# A minibinder against a Streptomyces endonuclease domain-containing protein

The target is an endonuclease domain-containing protein from Streptomyces.

Target sequence: MPDEDPVELLVAWQAGRCAGCGHAFHSDAVVDHCHETGLVRGLLCTQCNNAEGIAPPRHPRWFRYRTMPPALILGLHLQYGKPVRRRLVQLVAEVEGSAIQGG

Starting binder sequence: MNLEWIRPLARALVLIIKARRKNKSGADSKALAALILRIREKIQEAIQSEDDEGDRGAAREALKELKRFVDEGNKSAKKLIKKVEKYLEED

Predicted starting complex, target first:
């Protein structure tokens, strides 16, 4: 089995884009997690993080995100905490810095 | 929602992306961005579909696109692709 780092898998899957709106991050990536399990769900921009937090259960976009977030799609079990959050934000910043902003 | 093909396909995509970024080709970067969007779109179609035909159709299309980008030396991605192919054989 490949020993792929779950943090790297999540960042590569999202490719520097918000899981909610699809726009590229501009130093505004937030690590979203399930409060009941403590597991990371995905990366959202600040606006989408706020919108997801107040969205009702039946909101079409946020219902889909909550039921099939990036971490679940990939089968990742990332416990939320400062080390994981710090590493995710750092890797997203590296994708932002190394990519031409058109792609 | 059928994680039997979605998860291995998503993981294969990520492994292909990682392998291709080592090449640092501009053409590969644009093609990779398009591939990511197409694969995510097919997964979204499957998540929304109640129909087995739609689900397997999305799997076949996503697999076709993904196989165009796999390098022969990427054994981990090829293994995951074979897992998706096995799912499709059960049709």
């Amino acid at each position: 089995m490949p020993d792929e780092d779950p943090v790297e898998l999540l960042v590569a899957w999202q490719a520097g884009r918000c899981a909610g709106c699809g726009h590229a991050f501009h130093s505004d990536a937030v690590v979203d997690h399930c409060h009941e399990t403590g597991l990371v769900r995905g990366l959202l921009c600040t606006q989408c993080n706020n919108a997801e937090g107040i969205a009702p259960p039946r909101h079409p976009r946020w219902f889909r995100y909550r039921t099939m977030p990036p971490a679940l799609i990939l089968g990742l079990h990332l416990q939320y905490g400062k080390p994981v959050r710090r590493r995710l934000v750092q890797l997203v910043a590296e994708v932002e810095g190394s990519a031409i902003q058109g792609g | 929602m059928n994680l039997e093909w979605i998860r291995p396909l998503a993981r294969a995509l990520v492994l292909i992306i990682k392998a291709r970024r080592k090449n640092k080709s501009g053409a590969d970067s644009k093609a990779l961005a398009a591939l990511i969007l197409r694969i995510r779109e097919k997964i979204q179609e499957a998540i929304q579909s109640e129909d087995d035909e739609g689900d397997r159709g999305a799997a076949r299309e996503a697999l076709k696109e993904l196989k165009r980008f796999v390098d022969e030396g990427n054994k981990s991605a090829k293994k995951l692709i074979k897992k998706v192919e096995k799912y499709l054989e059960e049709d």

Every structure and binding effect described here is predicted by computation, not measured.

## Around target W13 and M68

The binder mutant A10L scores far below the parent sequence. A10, on helix 1, lies against target W13, and with leucine there the complex cannot be modelled reliably. The likely reason is that a methyl group fits beside the tryptophan ring where a larger side chain does not.

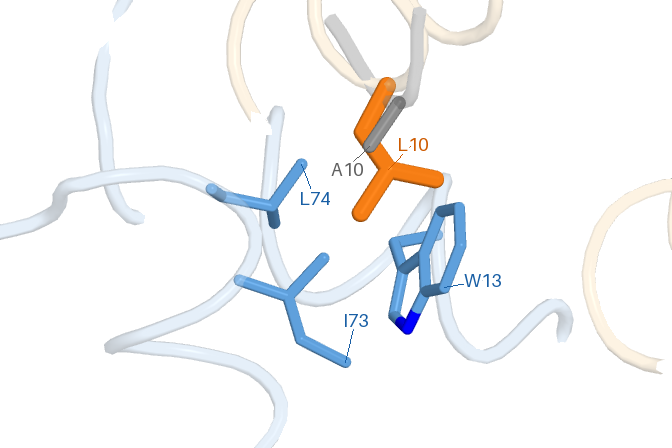
A10L is laid onto the parent's pose near target W13, I73 and L74, with the old side chain gray, the new one orange and target residues blue. Throughout, dashed lines are the polar contacts of just the one model drawn; the description keeps to bonds found in a majority of the models.

R40Y/Q48A, on helix 2, also falls far below the parent sequence. R40 rests on target W13 and hydrogen-bonds to the backbone of W13 and Q14, while Q48 touches target R64. The mutant has no dependable binding mode, and either change could be responsible.

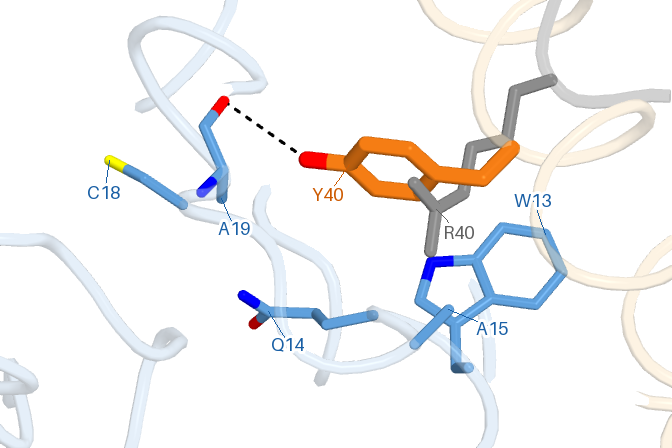
R40Y is shown with target W13, Q14, A15, C18 and A19.

With R40W/I47W, the score is far lower than the parent's and the binder's placement is uncertain. Tryptophan cannot match arginine's flexible reach and multiple hydrogen-bond donors, and a second large ring may crowd the spot where I47 meets target M68.

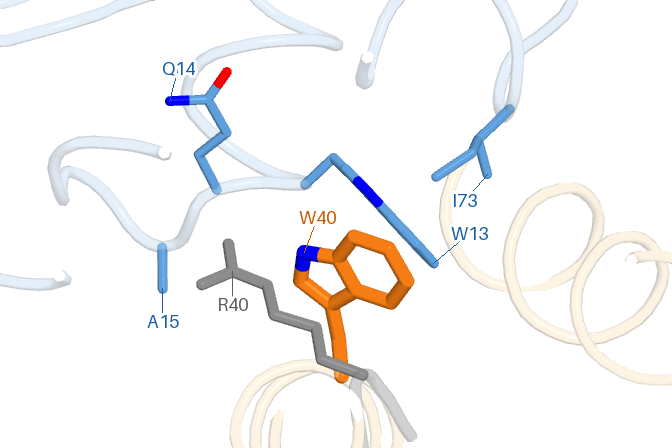
R40W is shown beside target W13, Q14, A15 and I73.

L3Y/I6L scores far below the parent sequence, without a convincing docked structure. Near the start of helix 1, L3 contacts target M68 and I6 only grazes target I73. Tyrosine may be too bulky here, or leucine may alter the helix's fit; the pair does not distinguish these possibilities.

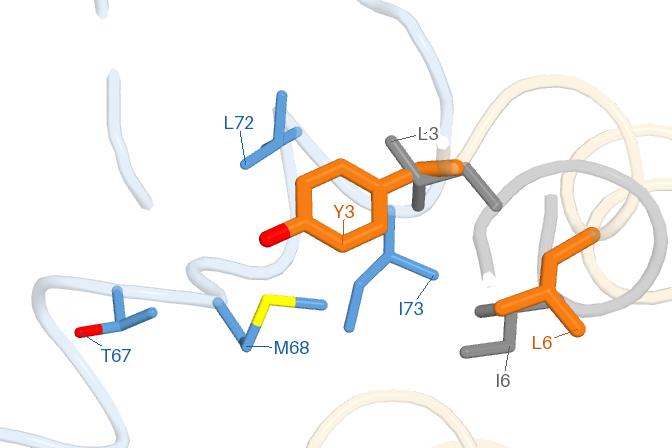
L3Y and I6L appear with target T67, M68, L72 and I73.

## The target's exposed backbone and nearby side chains

K18E/R40V lands far below the parent sequence, and its orientation on the target is unresolved. K18, on helix 1, forms salt bridges with target E4 and E8, which a glutamate would be expected to repel. Valine at 40, meanwhile, has no side-chain donor for the target backbone.

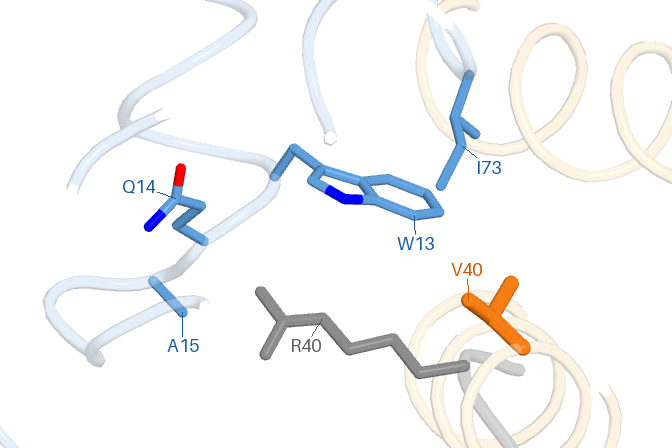
R40V is drawn with target W13, Q14, A15 and I73.

R7M/R40L likewise scores far below the parent and yields no trustworthy complex. R7, on helix 1, hydrogen-bonds to the backbone of target L72 and I73 and lies along L74 and G75. Methionine and leucine keep some of arginine's hydrocarbon character, but neither can donate those side-chain bonds to carbonyl oxygens, which plausibly matters at both sites.

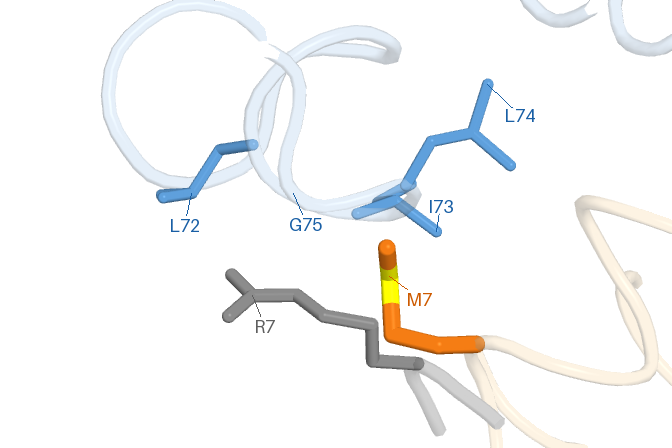
R7M is laid onto the parent's pose beside target L72, I73, L74 and G75.

On its own, R40Y scores below the parent sequence. Tyrosine still covers target W13, and binder I47 picks up target I73, but the backbone hydrogen bonds from position 40 disappear. Packing alone seems insufficient here. The drop is smaller than for R40Y/Q48A, suggesting that Q48A adds a cost in that pair.

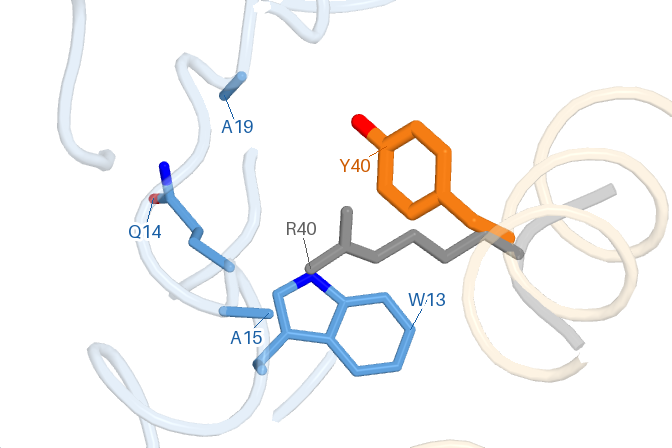
R40Y is shown near target W13, Q14, A15 and A19.

V14W comes in far below the parent sequence. V14, midway along helix 1, nestles among target L9, A12 and W13; tryptophan keeps L9 and A12 but loses W13. The binder shifts, M1 leaves target M68, and R7 loses its bonds to target L72 and I73. The large ring appears to lever distant contacts apart.

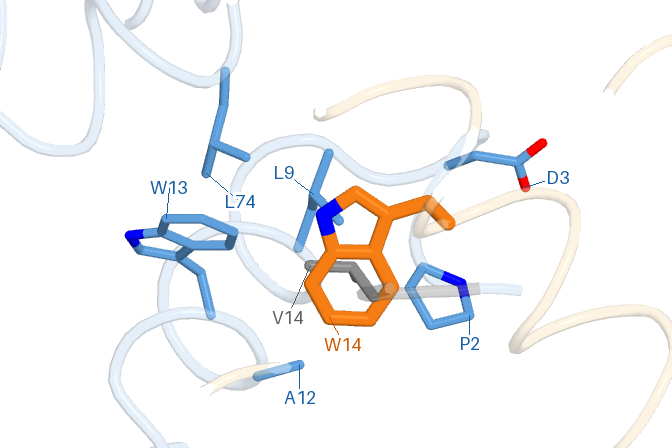
V14W is shown among target P2, D3, L9, A12, W13 and L74.

For R7F/Q44K, the score is far below the parent's, and no reliable arrangement emerges. Phenylalanine cannot supply R7's hydrogen bonds. Q44, on helix 2, only brushes target R64, but lysine would bring a like charge near it. Either effect could contribute.

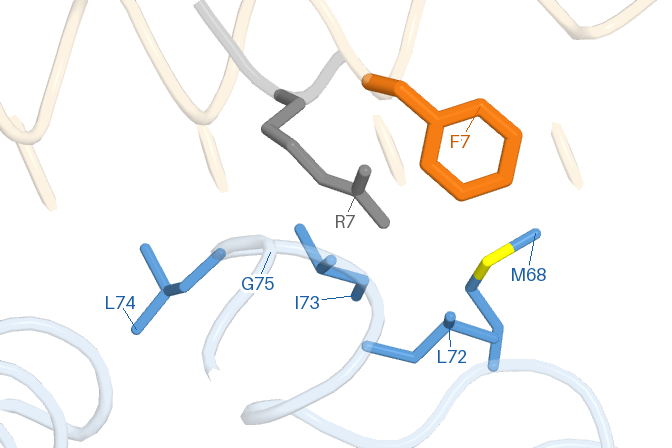
R7F appears with target M68, L72, I73, L74 and G75.

## Facing the target's acidic N-terminus

K18P scores below the parent sequence. The salt bridges to target E4 and E8 vanish, and proline makes no lasting contact. Binder L15 moves from target E4 to D3, I47 gains target I73, and R40 loses its bond to target Q14. Proline lacks a backbone NH and may distort helix 1.

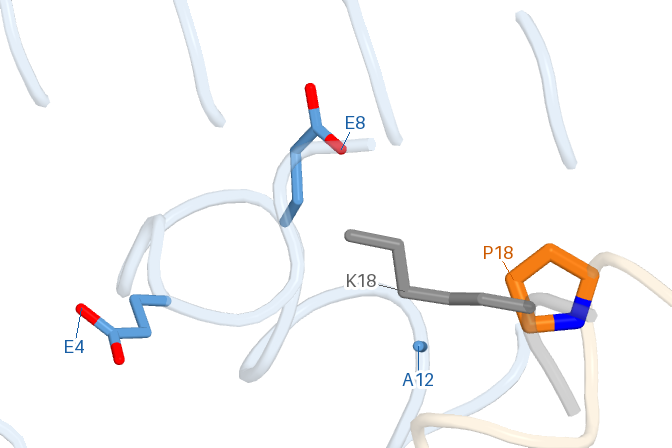
K18P is shown opposite target E4, E8 and A12.

K18V scores above the parent sequence and is carried forward. Valine also gives up the salt bridges, resting instead on target D3. Binder V14, I17 and I47 gain contacts with target L74, A12 and I73 respectively, while R11 and R40 lose their bonds to target G75 and Q14. Better nonpolar packing seems to outweigh these losses. The comparison also suggests that proline's penalty comes from its backbone rather than the missing charge.

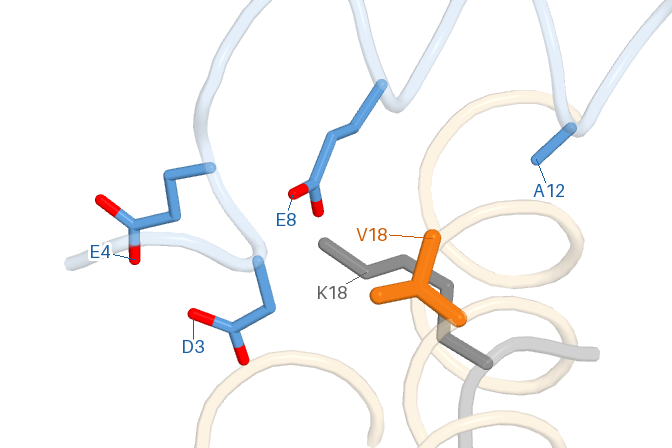
K18V is shown opposite target D3, E4, E8 and A12.

## The hydrophobic patch at target L9, A12 and W13

V14Y/I43V scores far below the parent sequence, which now contains V18. Tyrosine hydrogen-bonds to target E8 but loses W13 and L74, while V43, on helix 2, keeps isoleucine's contact with W13. The binder moves: R7 trades its bonds to target L72 and I73 for one to L74, and R11 loses its own bond to L74. The resemblance to V14W points to excess bulk at 14, though I43V may contribute.

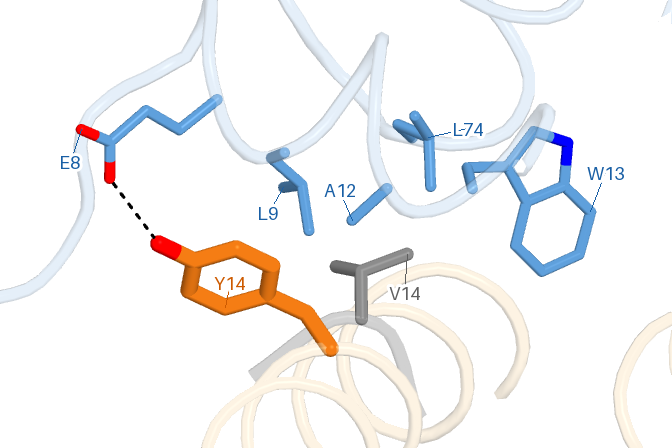
V14Y is drawn among target E8, L9, A12, W13 and L74.

The mutant V14A/L15K falls below the parent sequence. Alanine retains only target L9 from valine's contacts. Lysine forms a salt bridge with target E4 but gives up leucine's contacts with D3 and L9, and binder S76 loses a hydrogen bond to E4. The new charge pair apparently does not repay the combined losses.

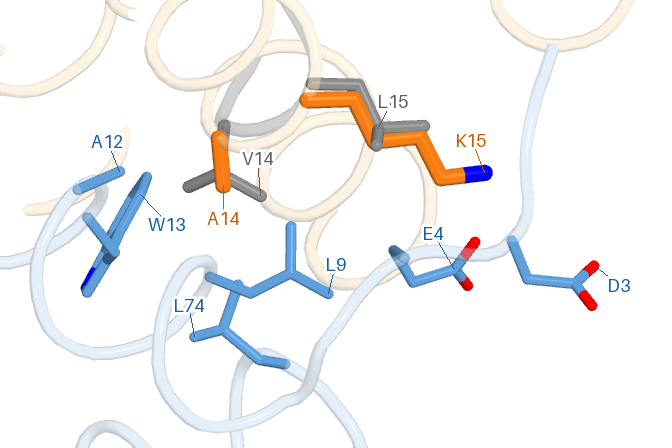
V14A and L15K appear with target D3, E4, L9, A12, W13 and L74.

## The interface rim and the helix 1 face

M1P/E65R scores above the parent sequence, and both changes are kept. Proline at the binder's N-terminus only skims target M68, which methionine contacted more fully. Position 65, on helix 3, has no persistent target contact as either residue, and S76 loses its bond to target E4. The contacts do not explain the gain.

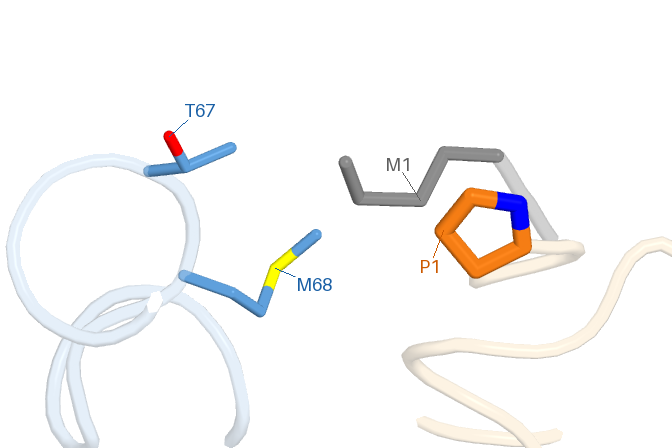
M1P is shown beside target T67 and M68.

K22G scores about level with the parent sequence and is not kept. Glycine removes the salt bridge between K22, on helix 1, and target E8, but neighbouring binder R21 forms one in its place. That exchange may account for the unchanged standing.

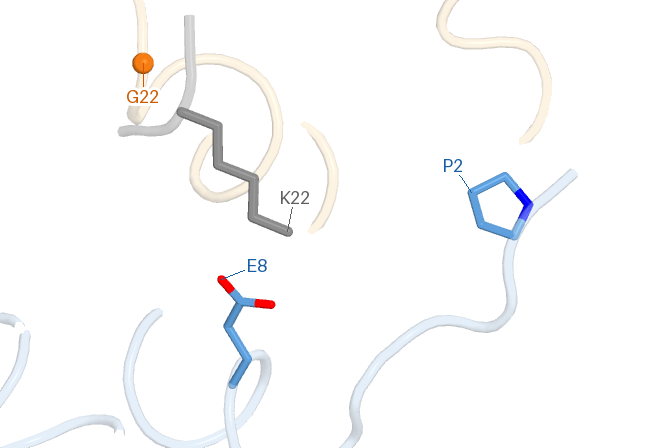
K22G is shown near target P2 and E8.

V14A/Y87E scores above the parent sequence, and both changes are adopted. Alanine again touches only target L9, but here L15 gains contact with L9 and S76 regains its bond to target E4. Position 87, on helix 4, stays out of steady contact before and after. The contrast with V14A/L15K suggests that alanine is acceptable when L15 remains, although the parents differ and neither V14A nor Y87E can be credited alone.

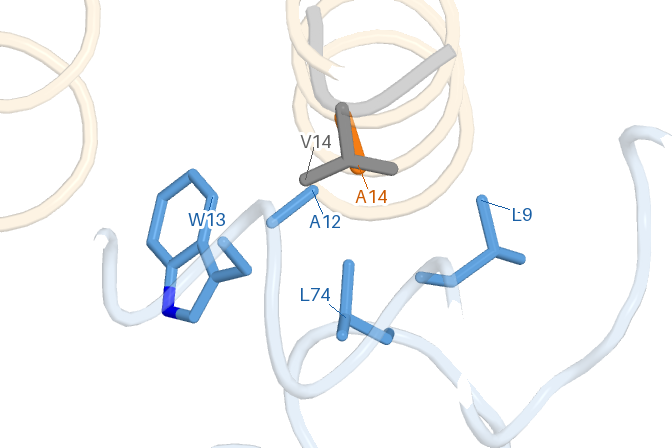
V14A is shown with target L9, A12, W13 and L74.

## What the target asks of a binder

The best design combines M1P, V14A, K18V, E65R and Y87E. It scores far above the starting binder, and its interface is predicted with confidence.

Final binder sequence: PNLEWIRPLARALALIIVARRKNKSGADSKALAALILRIREKIQEAIQSEDDEGDRGAAREALKRLKRFVDEGNKSAKKLIKKVEKELEED

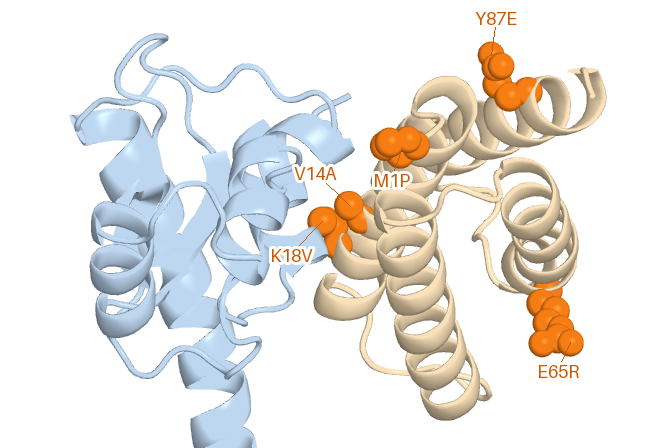
The whole final complex shows the target in pale blue, the binder in pale orange and the side chains that differ from the start as orange spheres.

The predictions favor arginine at binder positions 7 and 40. R7 bonds to the backbone of target L72 and I73, and R40 to that of W13; every mutant replacing either scores lower, although only R40Y tests one alone. R11 adds a bond to the backbone of target L74.

Between these anchors, the models favor compact nonpolar side chains. Binder A10 and I43 meet target W13, alanine or valine at 14 and leucine at 15 meet L9, and I17 meets A12. Binder L3 and I47 cover target M68, with Q48 against target R64 nearby.

At the acidic edge, valine is favored over lysine at binder position 18, where it ends up against target E8. Binder R21 supplies a salt bridge to E8, and S76 hydrogen-bonds to target D3 and E4.

The predictions argue against enlarging position 10 to leucine, placing an aromatic ring at 14 or a proline at 18, and gaining a polar contact at the expense of close packing or the arginines' hold on the target backbone.